Researcher: How does a binder grip a site where greasy and aromatic side chains lie along exposed strands, mixed with charges and flanked by loops? The target is a DUF4279 domain-containing protein from Paenibacillus, and the binder is a nanobody.

Target sequence: MEKTSIIARFKIYADDFSIDDVSNVLQKDPSDFTIKGQQGKFTVAKETSWNIYTPMSESLDVNQQLGELLSILRPKKVQLLELKDKYQLNYLFSIIIKIKNNQTPAIYFEHDIIEFAHDIKAEFDIDLYVS

Starting nanobody: QVQLQESGGGLVQAGGSLRLSCAASGSNIRKYHVGWYRQAPGKQRELVAHSYSPDSITYADSVKGRFTISRDNAKNTVYLQMNSLKPEDTAVYYCNAFRVDGDDDLDMYWGQGTQVTVSS

A model of the two together, with the target as the first chain:
């Protein structure tokens, strides 16, 4: 199975905030989280974060993954804005791609994700792994 | 390094049931997103079911209400209970596990696949 794979992540982060409060307000448990100051293998965590991930896909179209995140997050827009004001949170959409056999996905952003990210002041990040 | 091994595939009549197992070794699968994928001949591999926790489960529309993903962390094993099987469920079924570590590195593994054949 030597196919390119795509995972999308939505990350909420700041210096300090309550993971449980975010989960309760959004009515969604995170896939994982970190606490600022938490010991890692080589470093101490520089920020607190709350993350959700899409399932892995081999579709070669990142908008499928972003659409899945949007379906989860769009109904929660008001809550995301409230939490951002409360904790001064940062929002990030990450696209994590493991490239195989030079099979590259189409990377482009459709209007709906651009509009939503703008409305909540989210940024985008793309992590490419070539192996 | 994690290794995944599927079992439980076979030939079954339409309307029947099968339970697939995916035994993990080399690491505790508790912290992994786990999923079942399937690939019919000449088609792209597609998601069937995905789970991180009991509160985070996703099914393909074509299998909702018929298939159930579960895991037993004590046995380090993922299951797919397949009920009301249809000929269009015929495929090789693959187990997948992934996590993103604290350095944002993707750690992902596949099983070898198990054949499911549903006859009409």
């Amino acid at each position: 199975m030597e196919k390119t794979s795509i995972i999308a992540r939505f990350k909420i982060y700041a210096d300090d905030f309550s993971i449980d409060d975010v989960s309760n307000v959004l009515q969604k448990d995170p896939s994982d989280f970190t606490i600022k100051g938490q010991q890692g293998k080589f470093t101490v965590a520089k920020e607190t974060s709350w993350n959700i991930y899409t399932p892995m896909s081999e579709s070669l179209d990142v908008n499928q993954q972003l659409g899945e995140l949007l379906s989860i997050l769009r109904p929660k827009k008001v809550q995301l804005l409230e939490l951002k004001d409360k904790y001064q949170l940062n929002y990030l959409f990450s696209i994590i791609i493991k490239i195989k056999n030079n099979q590259t996905p189409a990377i482009y952003f459709e209007h709906d994700i651009i509009e939503f990210a703008h409305d909540i002041k989210a940024e985008f990040d793309i992590d490419l792994y070539v192996s | 390094q994690v290794q995944l091994q599927e079992s439980g595939g076979g030939l079954v009549q339409a309307g029947g049931s099968l339970r697939l197992s995916c035994a993990a070794s080399g690491s505790n699968i508790r912290k992994y997103h786990v999923g079942w994928y399937r690939q019919a001949p000449g088609k792209q591999r597609e998601l069937v079911a995905h789970s991180y926790s009991p509160d985070s489960i996703t099914y393909a529309d074509s299998v909702k209400g018929r298939f159930t993903i579960s895991r037993d962390n004590a046995k380090n094993t993922v299951y797919l209970q397949m009920n009301s099987l249809k000929p269009e469920d015929t495929a090789v079924y693959y187990c997948n596990a992934f996590r993103v570590d604290g350095d944002d590195d993707l750690d992902m593994y596949w099983g070898q696949g198990t054949q499911v054949t549903v006859s009409s």

Modeller: It has to cover nonpolar surface while leaving polar groups a partner or access to water. Every structure and binding verdict here comes from computation rather than experiment. Residues are numbered sequentially along each chain, without an antibody scheme, and each step is compared with the running best.

Researcher: If the binder takes Tyr52→Phe in CDR2, what do you anticipate for binding?

Modeller: A predicted improvement, making this the running best. Tyrosine rests against target Ser31, while phenylalanine also reaches Tyr53, Thr54 and Pro55. Losing the hydroxyl may let the ring settle more closely. Binder His33 also gains a hydrogen bond to target Asp32.

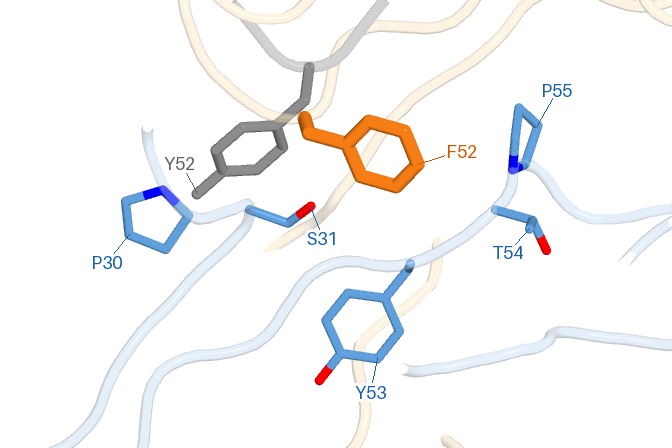
Tyr52→Phe near target Ser31, Tyr53, Thr54 and Pro55, with the old side chain gray, the new one orange and target residues blue. Dashes in these pictures mark polar contacts in a single prediction; the text counts only contacts that most of the models share.

Researcher: Rate Phe52→Trp: helps, hurts, or neutral?

Modeller: It hurts in the prediction, so Phe52 stays. Tryptophan meets the same target residues, so the contacts do not explain the decline. Its larger ring may fit less comfortably.

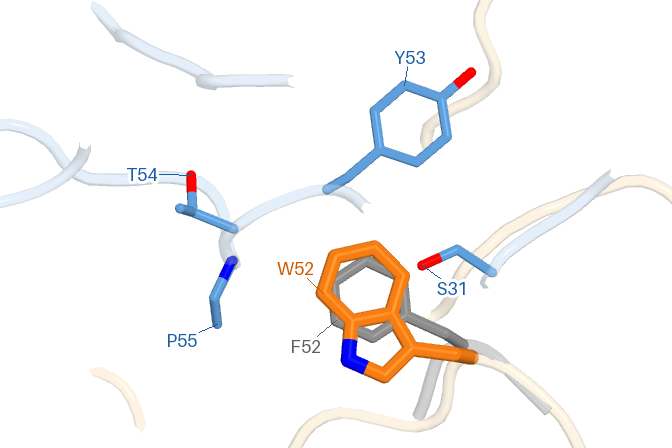
Phe52→Trp beside target Ser31, Tyr53, Thr54 and Pro55.

Researcher: Does Leu106→Ala in CDR3 represent an improvement?

Modeller: No, a predicted regression, and leucine remains. It lies against target Ile7, Ile96, Lys98 and Tyr129, whereas alanine reaches only Tyr129, probably leaving nonpolar surface uncovered. The salt bridge from binder Asp104 to target Arg9 also disappears.

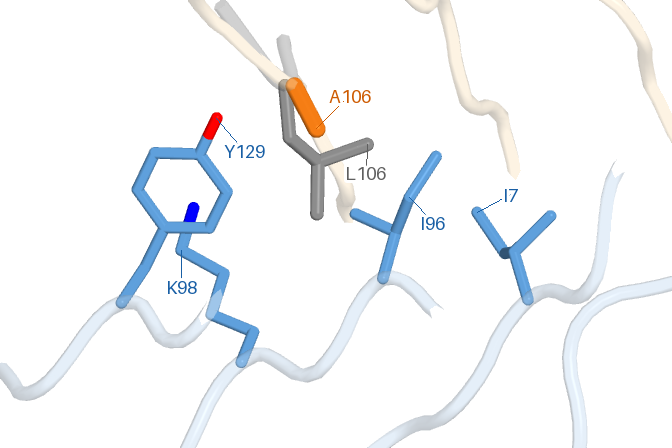
Leu106→Ala with target Ile7, Ile96, Lys98 and Tyr129.

Researcher: Tag Phe52→Ile/Leu106→Gln as better, worse or a tie.

Modeller: Far worse, as modelled, and neither change is kept. The variant cannot be placed reliably on the target, so its contacts are unknown. Removing an aromatic ring and putting a polar amide where leucine meets the target's isoleucines could both be costly, but their effects cannot be separated.

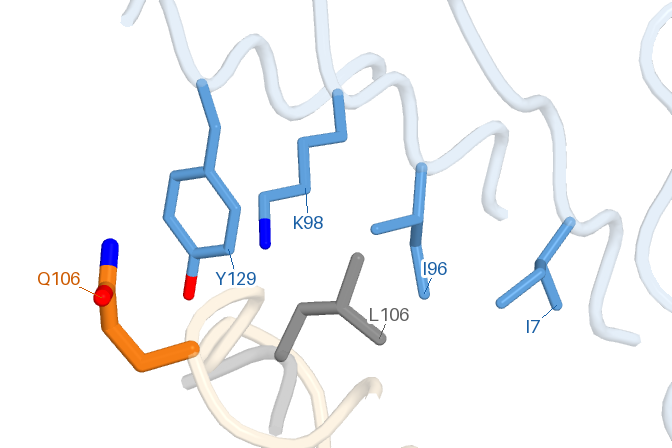
Leu106→Gln, with the variant laid onto the earlier design's pose, near target Ile7, Ile96, Lys98 and Tyr129.

Researcher: Does Asp105→Leu in CDR3 make the binder less effective?

Modeller: No, more effective by prediction, and it becomes the running best. Aspartate makes a backbone hydrogen bond with target Tyr129; leucine instead nestles against Tyr129 and Phe42. Those rings plausibly suit an uncharged neighbour better than a carboxylate. Binder Asp101 also gains a hydrogen bond to the backbone of target Phe42, and binder Asp55 no longer sits near the like charge of target Asp29.

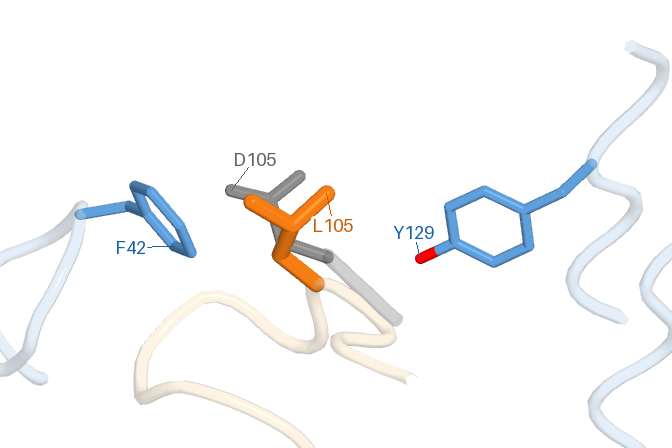
Asp105→Leu with target Phe42 and Tyr129.

Researcher: What would you expect from Val100→Ile/Gly102→Val, both in CDR3?

Modeller: A computed improvement, and both carry forward. Ile100 keeps valine's contact with target Tyr53 and extends to Ile96. Gly102 only grazes the target, while Val102 lies against its loop at Gln38, Gln39, Gly40 and Ala45. Binder Asp103 also gains hydrogen bonds to that loop's backbone, though Asp101 loses one. The added hydrocarbon probably fills spare space, but neither change can be credited alone.

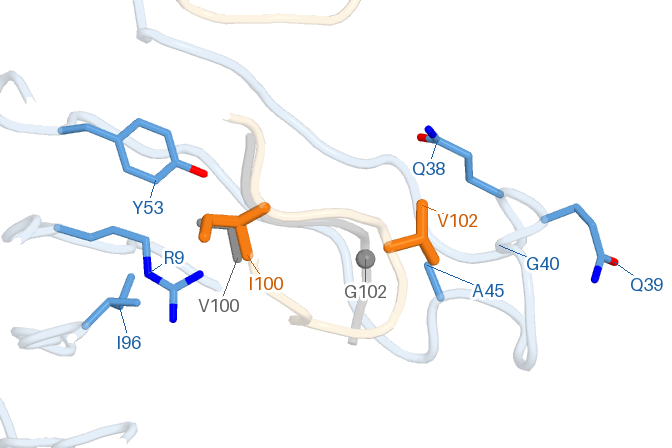
Val100→Ile/Gly102→Val with target Gln38, Gln39, Gly40, Ala45, Tyr53 and Ile96.

Researcher: Does Met108→Asp in CDR3 help, hurt, or make no difference?

Modeller: It hurts predicted binding, so methionine stays. Met108 brushes target Ser5, Met56 and Lys98. Aspartate contacts Met56 and forms a salt bridge with Lys98, so the contacts alone do not account for the loss. Stripping water from the carboxylate may cost more than the bridge repays.

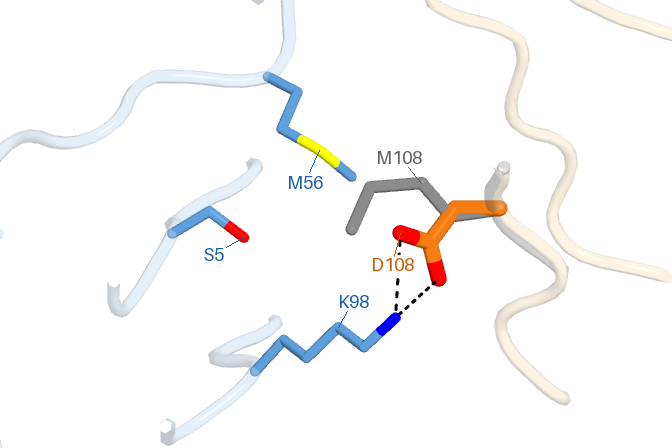
Met108→Asp near target Ser5, Met56 and Lys98.

Researcher: Is Phe98→Trp/Asp103→Leu, also in CDR3, an improvement?

Modeller: No, a large predicted regression, and the pair is dropped. Either ring at 98 touches target Ile7 and Tyr53. Asp103 hydrogen-bonds to the target backbone at Lys41, Phe42 and Thr43, while leucine merely leans on Thr43. Binder His33 also loses its contacts with target Ser31 and Asp32. The missing hydrogen bonds are a plausible cause, though this step isolates neither change.

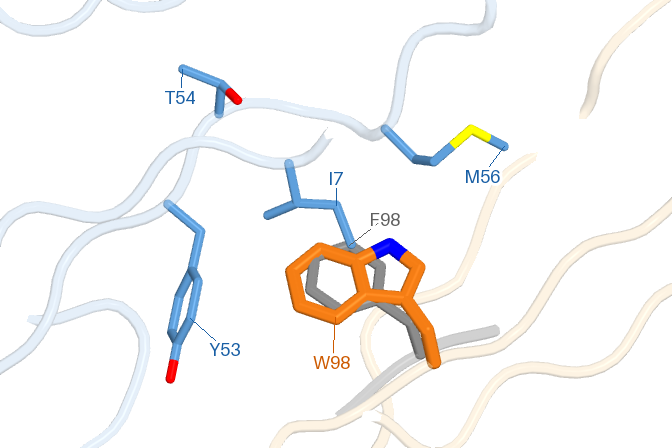
Phe98→Trp with target Ile7, Tyr53, Thr54 and Met56.

Researcher: Better, worse or a tie for Phe52→Tyr/Leu105→Asp?

Modeller: Worse in the prediction, so the running best stands. Tyr52 hydrogen-bonds to the backbone of target Ser31 but gives up Tyr53, Thr54 and Pro55. Asp105 loses leucine's contact with target Phe42, and binder His33 lets go of target Asp32. The result agrees with the earlier steps, since it undoes two separately favorable changes.

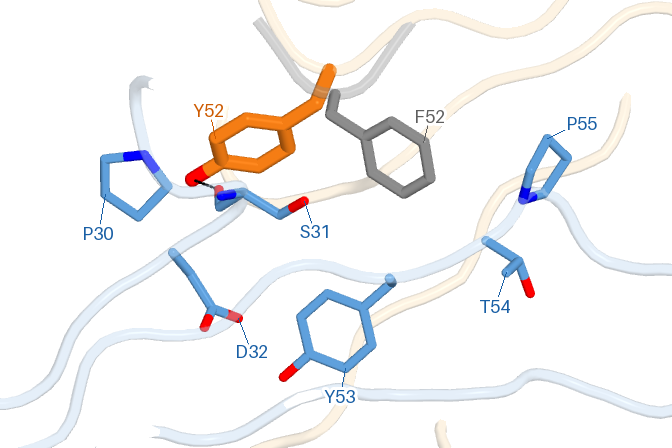
Phe52→Tyr near target Ser31, Asp32, Tyr53, Thr54 and Pro55.

Researcher: Does Asp103→Tyr leave the binder less effective?

Modeller: Yes, less effective as modelled, and aspartate is retained. Tyrosine keeps a hydrogen bond to the backbone of target Thr43 but loses those to Lys41 and Phe42. Binder Val102 and Leu105 also shed contacts with that loop. A small hydrogen-bond acceptor seems to fit here better than a bulky ring, even though the variant gains a salt bridge from binder Asp104 to target Lys11.

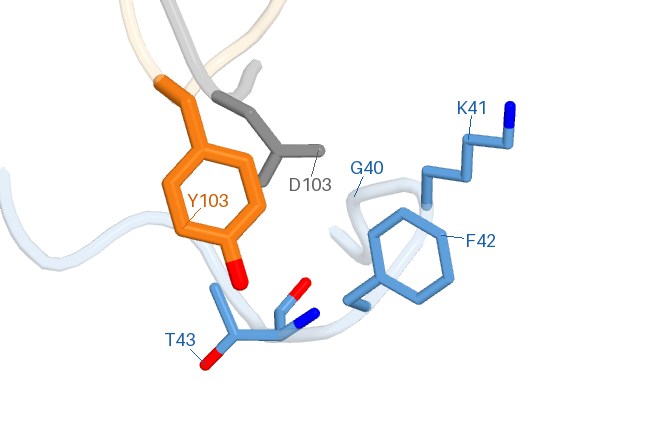
Asp103→Tyr beside target Gly40, Lys41, Phe42 and Thr43.

Researcher: What outcome do you anticipate for Phe52→Tyr/Phe98→Ala?

Modeller: A steep predicted decline, so neither is adopted. Phe98 covers target Ile7 and Tyr53, while alanine makes no lasting contact. This time Tyr52 keeps phenylalanine's neighbours and hydrogen-bonds to the backbone of target Tyr53, yet binder His33 again loses target Asp32. A gap at 98 may add to the cost of tyrosine at 52, though alanine is not examined alone.

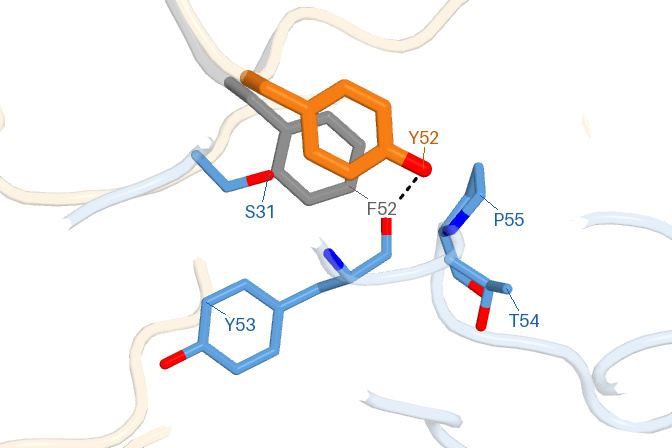
Phe52→Tyr with target Ser31, Tyr53, Thr54 and Pro55.

Researcher: How do you rate Leu106→Thr: helpful, harmful or neutral?

Modeller: Very harmful to predicted binding, and Leu106 stays. Leucine lies against target Ile96, Lys98 and Tyr129, with a backbone hydrogen bond to Tyr129. Threonine has only a backbone hydrogen bond to Lys98. As with alanine, the side chain appears to offer too little hydrocarbon to cover this patch.

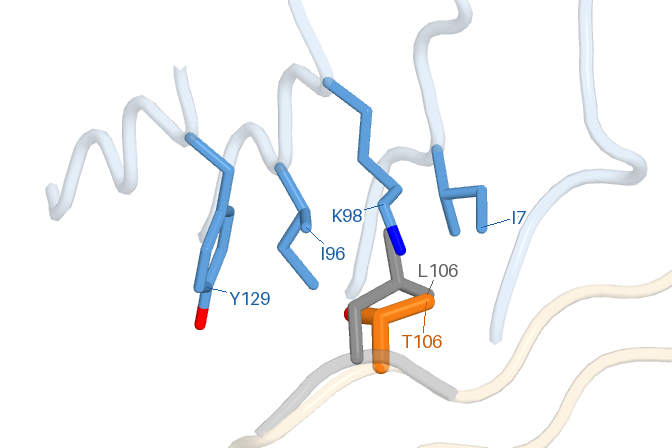
Leu106→Thr near target Ile7, Ile96, Lys98 and Tyr129.

Researcher: Does Phe98→Trp/Leu105→Thr improve binding?

Modeller: Yes, a predicted improvement, and it becomes the running best. Trp98 keeps target Ile7 and Tyr53 and adds Met56. Thr105 gives up target Phe42 and only skims Tyr129, while binder Asp101 regains a hydrogen bond to the backbone of target Lys41. The broader ring may cover the strands better, though the credit belongs to the pair. This also suggests that the earlier decline with Trp98 depends on its partner, Asp103→Leu.

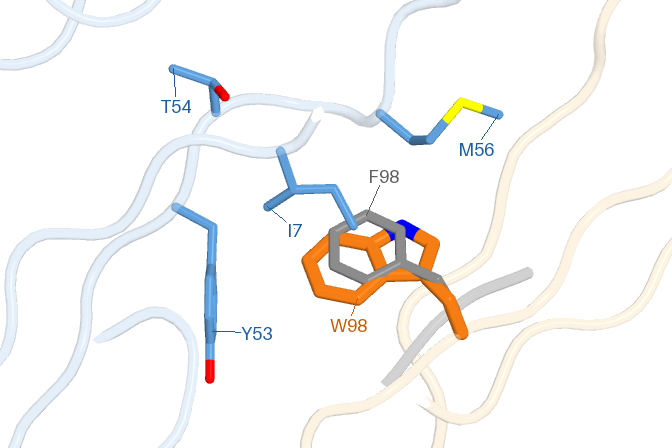
Phe98→Trp beside target Ile7, Tyr53, Thr54 and Met56.

Researcher: Which tag fits Asn96→Thr/Thr105→Ala in CDR3: better, worse or tie?

Modeller: Far worse by prediction, and both are discarded. Asn96 lightly touches target Met56, whereas threonine finds no steady partner. Either residue at 105 just grazes target Tyr129. Such small differences explain little, but binder Trp98, Val102 and Trp110 lose target Met56, Val44 and Glu58, respectively. One or both changes may disturb the shape of CDR3.

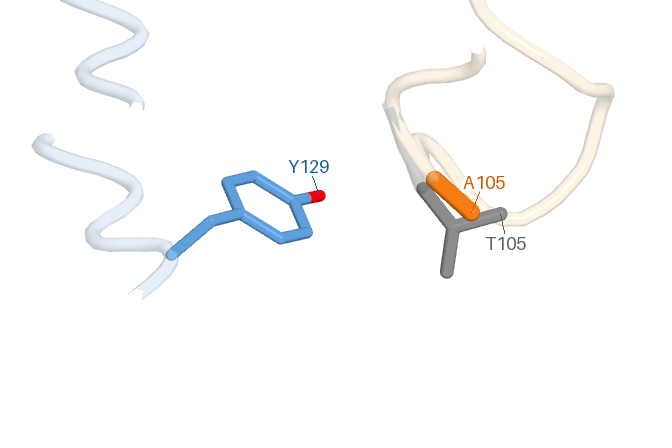
Thr105→Ala with target Tyr129.

Researcher: Does His33→Tyr in CDR1 render the binder less effective?

Modeller: Yes, it is predicted to be less effective, so histidine stays. Both residues hydrogen-bond to target Asp32 and touch Tyr53. Tyrosine adds a hydrogen bond to the backbone of target Ser31 but loses histidine's close fit against Ser31 and Asp32, perhaps because it is too long.

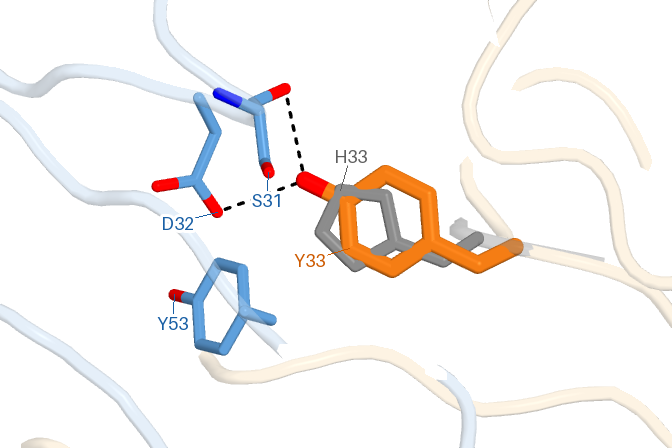
His33→Tyr near target Ser31, Asp32 and Tyr53.

Researcher: Which design comes out best overall?

Modeller: The one carrying Tyr52→Phe/Phe98→Trp/Val100→Ile/Gly102→Val/Asp105→Thr. It is predicted to bind far better than the starting nanobody, with a confidently modelled interface.

Final sequence: QVQLQESGGGLVQAGGSLRLSCAASGSNIRKYHVGWYRQAPGKQRELVAHSFSPDSITYADSVKGRFTISRDNAKNTVYLQMNSLKPEDTAVYYCNAWRIDVDDTLDMYWGQGTQVTVSS

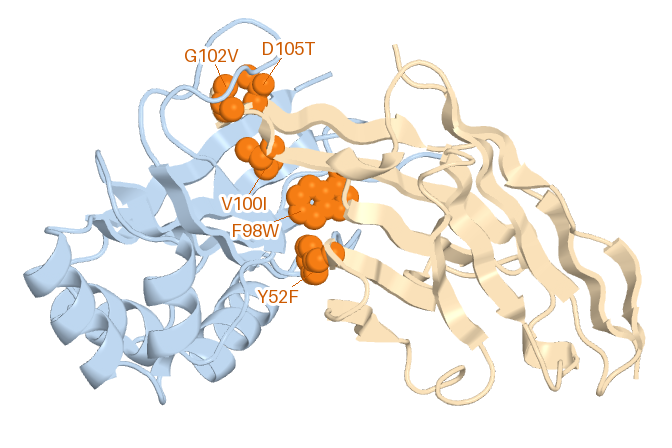
The whole final complex, with the target pale blue, the binder pale orange and side chains that differ from the start as orange spheres.

Researcher: What does this target want from a binder?

Modeller: The predictions favor nonpolar cover across its strands and neighbouring loops. On the binder, that means phenylalanine at 52, a large aromatic ring at 98 and leucine at 106, with Ile100 and Val102 favored as a pair. At 105, leucine beats aspartate, and threonine serves alongside Trp98.

They also favor compact polar residues around that cover: binder His33 against target Asp32, and Asp103 near the target loop around Phe42. In the best model, binder Asp104 pairs with target Arg9 and Lys11, while framework Tyr37, Arg45, Leu47 and Trp110 hold the target stretch from Pro55 to Glu58, although those binder positions are never varied.

The predictions argue against shrinking Leu106 or making it polar, enlarging Phe52, putting tyrosine at 33 or 103, and placing aspartate at 108, even for a salt bridge. They also suggest caution with lightly touching residues such as Asn96 and Thr105, which may support the loop that carries much of the interface.